Review of nanobody variants against a Nocardioides WXG protein

The target was a Nocardioides protein of the WXG100 family (proteins of 100 residues with WXG), or possibly one domain of it.

Target sequence: MSNSMQGMDTDQGREVGQNMGSQAGQVAGMVSSISAMIQGLKWTGSDRETFESDWSGSFAPQANNASQTLEEQGRTLVWHADRQDAASS

Starting nanobody, numbered sequentially along the chain: EVQLVESGGGLVQPGGSLRLSCVGSGRTDSIPAMGWYRQAPGQEPEFLARILVVGITSYADSVKGRFTISRDLAKSTVYLQMDYLKPEDTAVYYCNALGAVGFYDAWGQGTQVTVSS

Modelled complex:
């Protein structure tokens, strides 16, 4: 593959950025789906309350934060692609 | 396909409040997250807030404590309550649907918020 290009191949950059957003959405969807399944689980007692507290207070927020980072990075990539096209036209 | 329409922007004095609305239509039942960004001319879009379908929220540090995201699933509507507004909050505000067709293409025209000193 030629490496003579300077800057970004903007069609490719947009595609990568949009895919990063799609993957971020899949992670967010998994967090919501698992949260709903845990809420519906027939389980009682202090171990259940500890598990739910760990999930909702730690694990789910961490996964959501990772998803958000992925979305933001994808938007940054798309923004750079758009800015380059505007400068080159 | 999902279509999003933002509204609720306007001119407000520093310290004031506004509530933005984002009404979604189309295939909104499978969208895992909705959120708000803002953009001033020539600047990169800035993430503000996000809400998952399960109700988990997150906020950018710059607006935490002043902005609150919420939603009404029955109306396919997401809200951004903005309190204690500052001139620095002046921008076009956009909502987006994460995981839909490309987040740049999913933006509507946005709603202008102007905070005048």
């Amino acid at each position: 593959m030629s490496n003579s290009m300077q800057g970004m191949d903007t069609d490719q950059g947009r595609e990568v950025g949009q895919n990063m957003g799609s993957q971020a959405g899949q992670v967010a969807g998994m967090v919501s789906s698992i949260s709903a399944m845990i809420q519906g689980l027939k389980w009682t007692g202090s171990d259940r309350e500890t598990f739910e507290s760990d999930w909702s207070g730690s694990f789910a927020p961490q996964a959501n934060n990772a998803s958000q980072t992925l979305e933001e990075q994808g938007r940054t990539l798309v923004w750079h692609a758009d800015r380059q096209d505007a400068a080159s036209s | 396909e999902v279509q999003l329409v933002e509204s609720g922007g306007g001119l407000v004095q520093p310290g004031g409040s506004l509530r933005l609305s984002c009404v979604g239509s189309g295939r909104t039942d499978s969208i895992p997250a909705m959120g708000w960004y803002r953009q001033a001319p020539g600047q990169e879009p800035e993430f503000l807030a996000r809400i998952l379908v399960v109700g988990i929220t997150s906020y950018a540090d710059s607006v935490k404590g002043r902005f609150t995201i919420s939603r009404d699933l029955a109306k396919s509507t997401v809200y951004l309550q903005m309190d204690y507004l500052k001139p620095e909050d002046t921008a076009v505000y956009y909502c987006n649907a994460l995981g839909a067709v490309g987040f740049y293409d999913a933006w509507g025209q946005g709603t202008q918020v102007t905070v005048s000193s």

All structures, and all judgments of whether an edit raised, lowered or preserved binding, were computed rather than measured.

Variant 1. L98I changed the binder's Leu98, a CDR3 residue that packed against the target's Gly21, Ala24, Gly25 and Glu71. The edit was predicted to be affinity-neutral, so the starting design remained the reference, meaning the best design so far. Ile98 packed only on Glu71, and the binder's Arg50 lost its salt bridge to that residue. New packing elsewhere, including binder Tyr104 on target Gly17 and Gln18, may have compensated.

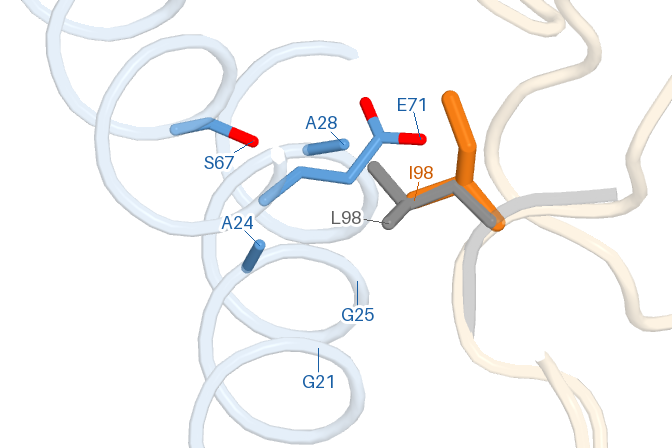
L98I beside Gly21, Ala24, Gly25 and Glu71, with the old side chain gray, the new one orange and target residues blue. Dashes in these pictures mark polar contacts in a single prediction; the text goes by what most predictions agree on, which may be fewer bonds.

Variant 2. S58A removed the hydroxyl of CDR2's Ser58, which only grazed the target's Asn64 and Asn65. This binder was expected to bind about as tightly as the reference and was not kept. Ala58 made the same marginal contacts, suggesting that the hydroxyl contributed little here.

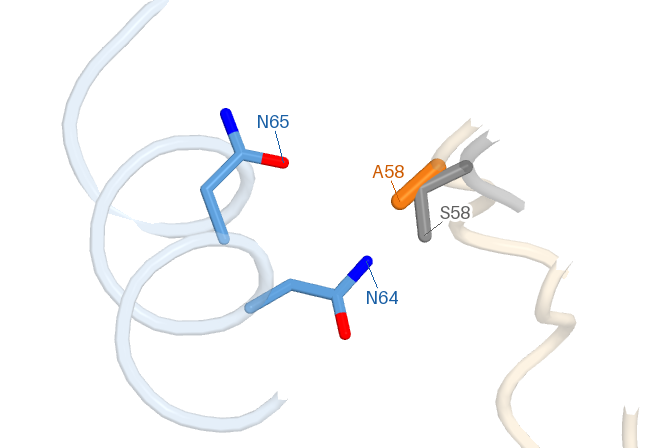
S58A with target Asn64 and Asn65.

Variant 3. P32L, L98W and F103G came together. CDR1's Pro32 had rested on target Gly25 and Ala28, Leu98 on the patch around Ala24, and CDR3's Phe103 on Gly21, Glu71, Gly74 and Arg75. In predicted binding, this was a large step backward. No reliable pose emerged. Tryptophan may have crowded the target helix, but no edit could be blamed individually.

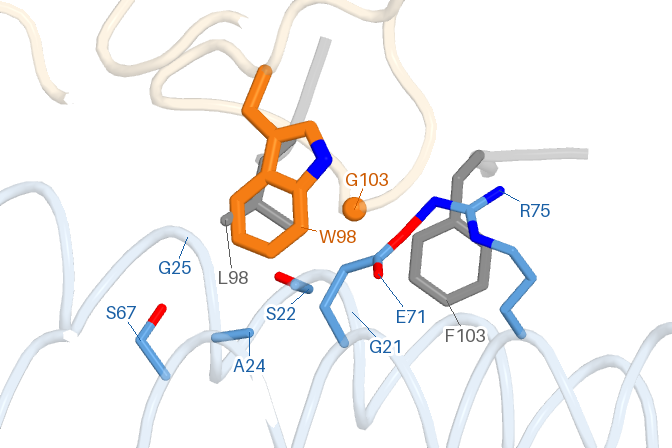
L98W and F103G near target Gly21, Ala24, Gly25, Glu71 and Arg75.

Variant 4. L98N put a polar amide where leucine had covered the target's Gly21, Ala24 and Gly25. The prediction was that it weakened binding. Asn98 hydrogen-bonded to Glu71 and the backbone of Gly21 but lost leucine's packing. Those bonds probably did not repay the cost of taking an amide out of water.

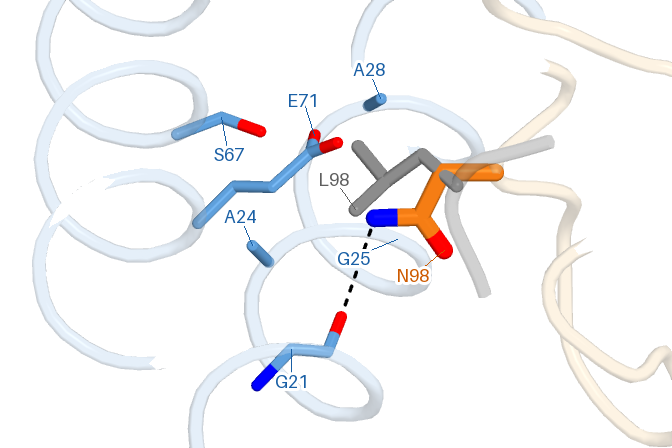
L98N with target Gly21, Ala24, Gly25 and Glu71.

Variant 5. L98Y replaced the same leucine, again on the target patch around Ala24, with an aromatic residue. It was modelled as a strongly affinity-reducing change. Tyr98 packed on Gly25 and Glu71 and hydrogen-bonded to the latter, while binder Arg50 lost its salt bridge and Ile56 its packing on target Asn64. The ring was probably too bulky for so close an approach to the helix.

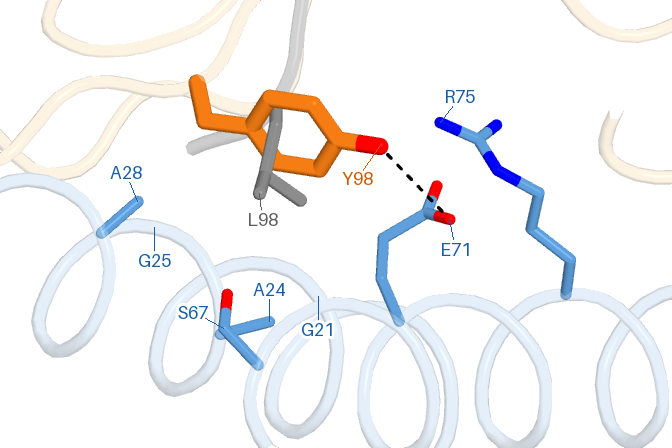
L98Y with target Gly21, Ala24, Gly25 and Glu71.

Variant 6. R50K, L98A and G99N were combined. CDR2's Arg50 had hydrogen-bonded to target Asn64 and Ser67, packed on Ser67 and Gln68, and formed a salt bridge with Glu71. Leu98 had covered the Ala24 patch, and neighboring Gly99 had brushed target Gly21, Ser22 and Gly25. The binder was expected to bind far less tightly than the reference. It could not be placed confidently, perhaps because polar and nonpolar anchors were disturbed at once.

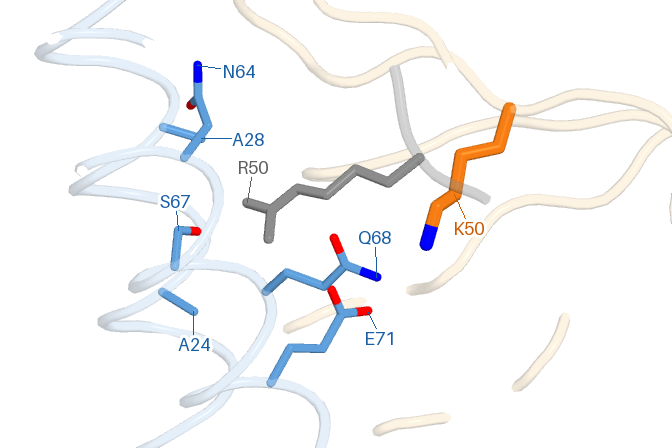
R50K near target Asn64, Ser67, Gln68 and Glu71.

Variant 7. R50S alone shortened the arginine that linked the target's Asn64, Ser67 and Glu71. For computed binding, it was a major setback. The model found no dependable pose, plausibly because serine had neither the reach nor the charge to maintain that network.

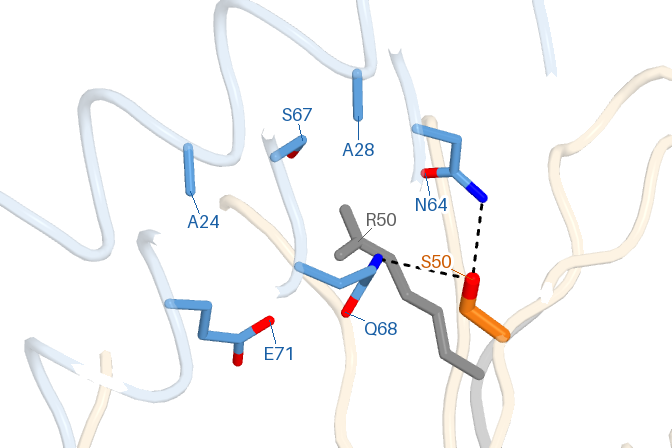
R50S near target Asn64, Ser67, Gln68 and Glu71.

Variant 8. S58Y enlarged the serine that lay at the fringe of target Asn64 and Asn65. The edit was predicted to weaken binding. Tyr58 packed on Asn64, but the binder's Leu52 and Ile56 both stopped doing so. Despite gains elsewhere, the ring seemed to displace useful neighbors.

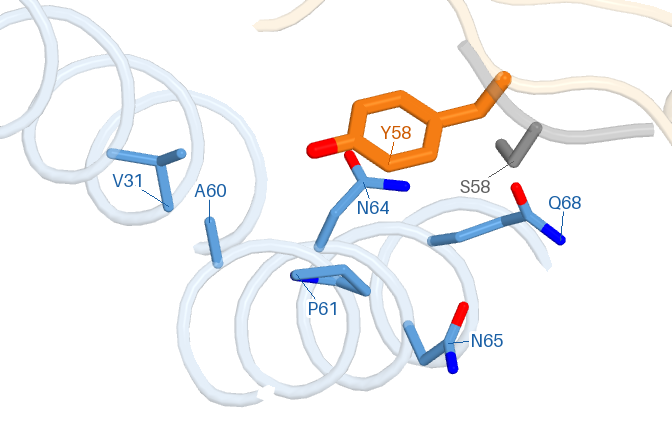
S58Y with target Asn64, Asn65 and Gln68.

Variant 9. L98G removed the side chain that packed on target Gly21, Ala24, Gly25 and Glu71. The change was computed to reduce affinity sharply. Gly98 held no stable contact with the target. Since glycine and alanine offer little side-chain bulk, this patch probably depended on the binder to fill the space above it.

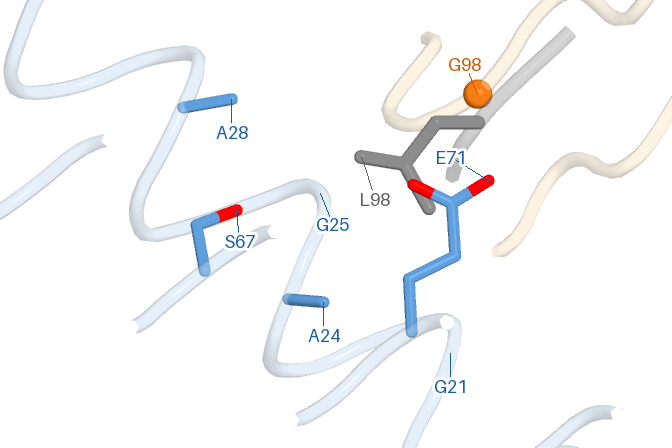
L98G near target Gly21, Ala24, Gly25 and Glu71.

Variant 10. R50K, now alone, preserved the charge of the arginine engaging target Asn64, Ser67, Gln68 and Glu71. This binder was expected to bind less tightly than the reference. Lys50 retained the salt bridge, the Asn64 hydrogen bond and the Gln68 packing, but lost Ser67 entirely. Arginine's broad guanidinium group apparently served more partners than a single amine could.

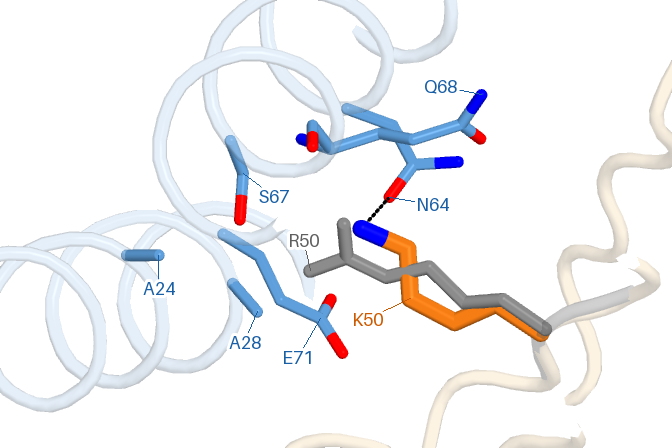
R50K with target Asn64, Ser67, Gln68 and Glu71.

Variant 11. I56M changed CDR2's Ile56, which packed on the target's Asn64. In predicted binding it was an improvement, and it became the reference. Met56 kept that contact and reached Val31, Ala60 and Pro61, while binder Arg50 added a hydrogen bond to the Asn64 backbone. The longer, flexible side chain probably suited nonpolar surface that isoleucine could not reach.

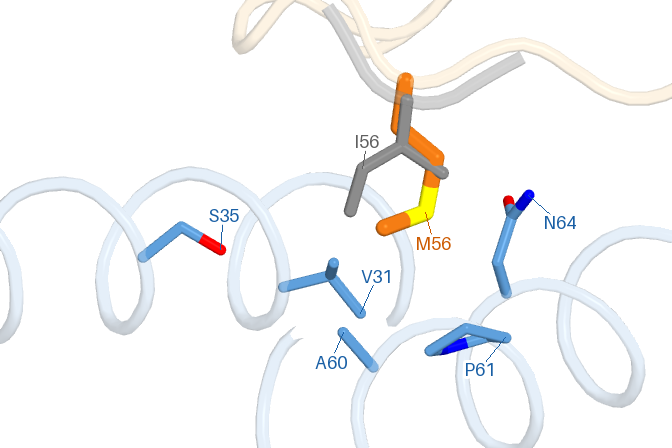
I56M with target Val31, Ala60, Pro61 and Asn64.

Variant 12. Y59K replaced CDR2's Tyr59, which scarcely met the target's Gln68. Predicted binding was essentially unchanged, and the edit was dropped. Lys59 was equally peripheral, so its charge probably stayed in solvent.

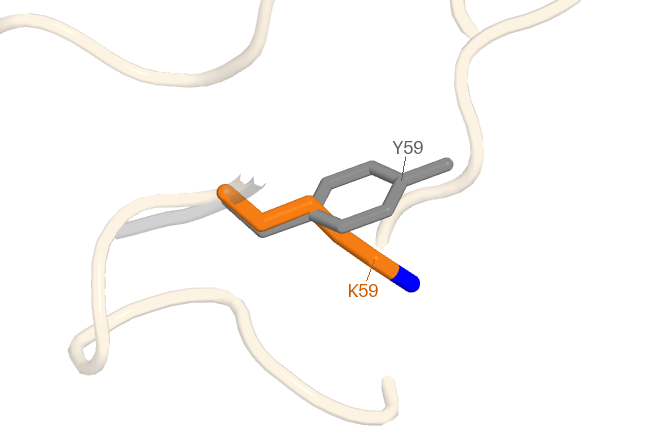
Y59K, with no target residue close enough to be drawn.

Variant 13. R50N, V54Q and Y104S were made together. Arg50 had held its network around target Ser67, and CDR2's Val54 had packed on Ser32 and Ser35, with a backbone hydrogen bond to Ser32. CDR3's Tyr104 had packed on target Gly17, Gln18, Gly21, Arg75 and Val78 and hydrogen-bonded to the Glu71 backbone. The combination was predicted to reduce affinity greatly. No credible pose was found. Losing Arg50 was a likely contributor, given the single edits there, but the three effects were not separated.

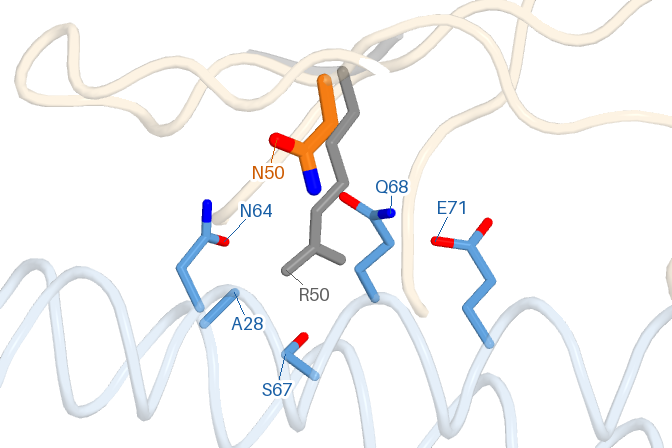
R50N near target Asn64, Ser67, Gln68 and Glu71.

Variant 14. L52I shifted the branch point of CDR2's Leu52, which packed on target Val31 and Asn64. The binder was expected to bind more tightly than the reference, and replaced it. Ile52 packed only on Val31, which binder Met56 no longer touched, but the binder's Val53 gained packing and a backbone hydrogen bond with target Ser32. The benefit may have come from reseating the loop.

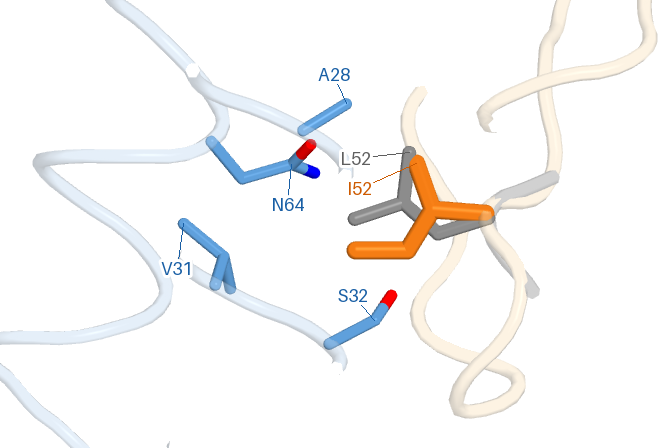
L52I with target Ala28, Val31, Ser32 and Asn64.

Variant 15. G102I added bulk at CDR3's Gly102, which had no lasting target contact. For modelled binding it was neither a gain nor a loss, and it was not retained. Ile102 also stayed off the target, probably facing solvent, although binder Ala100 picked up packing on target Gln26.

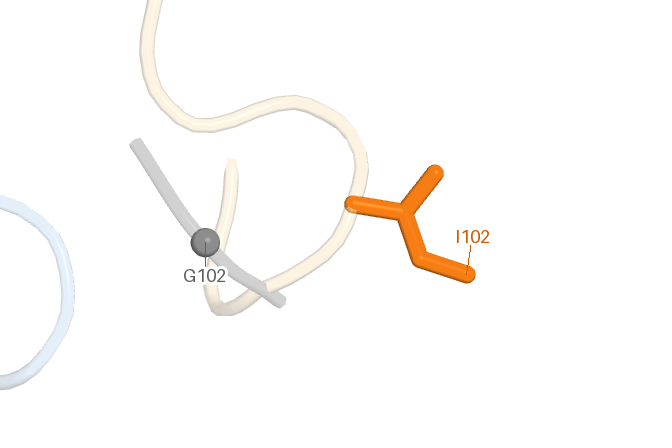
G102I, with the old binder laid onto the new pose and no target residue near enough to draw.

Variant 16. F103N replaced the binder's Phe103, which in this reference packed only on target Arg75. The prediction was that binding stayed about the same, so phenylalanine remained. Asn103 made no persistent contact, suggesting that the ring had contributed little in this pose.

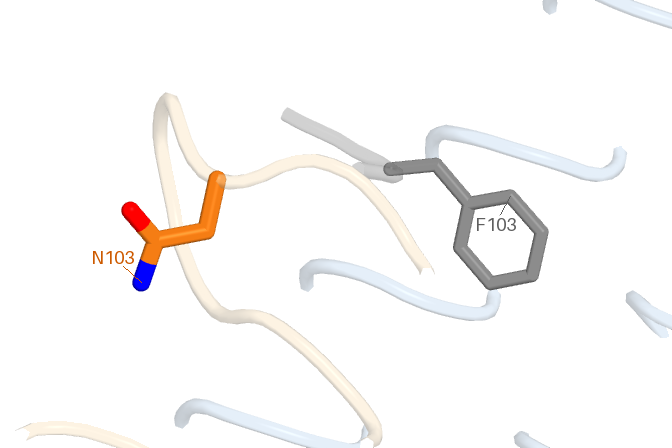
F103N, with the old binder overlaid on the new pose and no target residue within drawing range.

Variant 17. P32L and A33L in CDR1 were combined with V101E in CDR3. Pro32 had packed on target Gly25, while Ala33 and Val101 had no consistent contacts. The set was predicted to enhance affinity and became the reference. Leu32 stayed on Gly25, Leu33 lightly touched target Ala24, Gly25, Ala28, Ser67 and Glu71, and Glu101 grazed Gln18 and Ser22. Binder Ile52 gained packing on Ala28, Asn96 a hydrogen bond to Glu71, and Phe103 a backbone hydrogen bond to Gln18, though Tyr37 lost its bond to Arg75. The loops may have settled better overall, but no single edit could be credited.

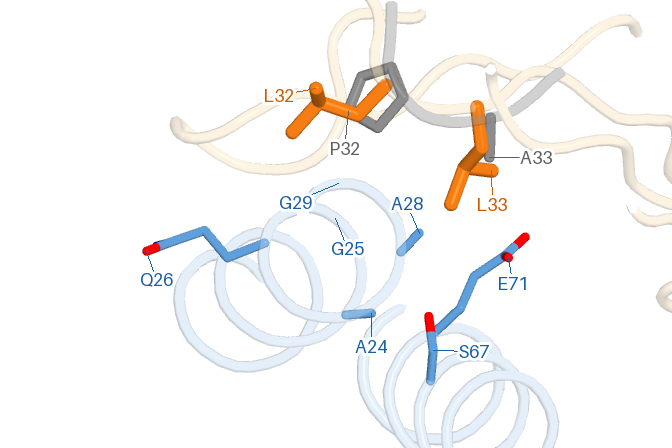
P32L and A33L with target Ala24, Gly25, Ala28, Ser67 and Glu71.

Variant 18. L98T put a smaller, polar residue in place of the leucine still covering target Gly21, Ala24, Gly25 and Glu71. This binder was expected to bind less tightly than the reference. Thr98 packed only on Gly21 and hydrogen-bonded to target Arg75, while binder Asn96 lost its bond to Glu71. As with asparagine, polar bonding seemed a poor exchange for nonpolar packing.

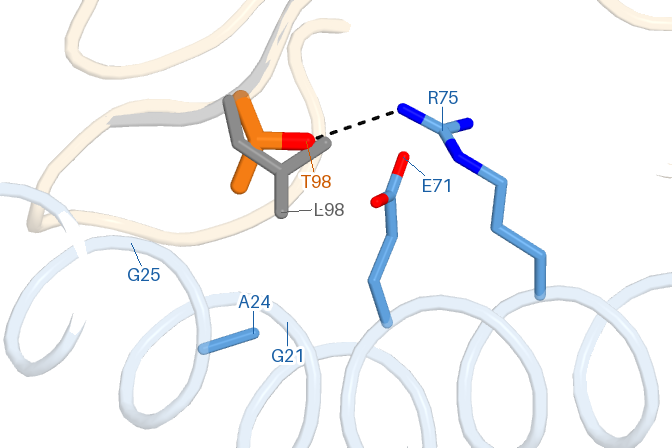
L98T with target Gly21, Ala24, Gly25, Glu71 and Arg75.

Variant 17 was the best design overall, carrying P32L, A33L, L52I, I56M and V101E. It had a confidently modelled interface and was predicted to bind far better than the start.

Final sequence: EVQLVESGGGLVQPGGSLRLSCVGSGRTDSILLMGWYRQAPGQEPEFLARIIVVGMTSYADSVKGRFTISRDLAKSTVYLQMDYLKPEDTAVYYCNALGAEGFYDAWGQGTQVTVSS

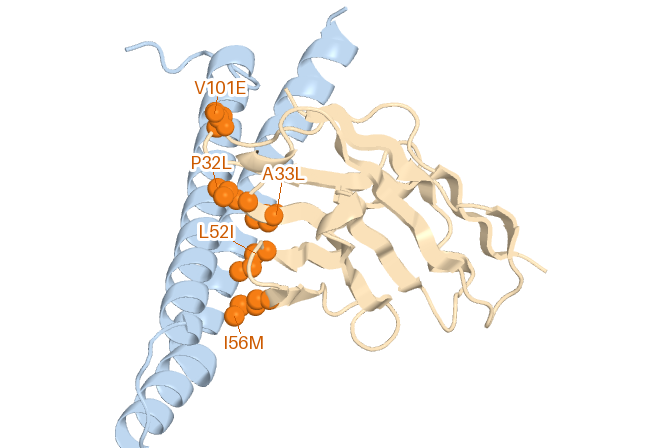
The final complex, with the target pale blue, the binder pale orange and side chains that differ from the start as orange spheres.

The predictions favored two anchors on the binder: arginine at 50, spanning the target's Asn64, Ser67, Gln68 and Glu71, and a medium-sized aliphatic residue at 98, over Gly21, Ala24 and Gly25. They also favored isoleucine at 52 against target Ala28 and Val31, and methionine at 56 against Ala60, Pro61 and Asn64. Leu32, Leu33 and Glu101 were supported only as a set.

Around these, the backbone of binder Val53 and Val54 hydrogen-bonded to target Ser32, and Asp105 formed a salt bridge with Arg75. The unedited framework residues Tyr37, Glu44, Pro45, Phe47 and Trp107 lay along the target helix from Gln68 to Trp79. Binder positions 59, 102 and 103 tolerated the single edits tried, without predicted gain. The predictions argued against replacing Arg50, even with lysine, against tyrosine at 58, and against polar, aromatic or very small residues at 98.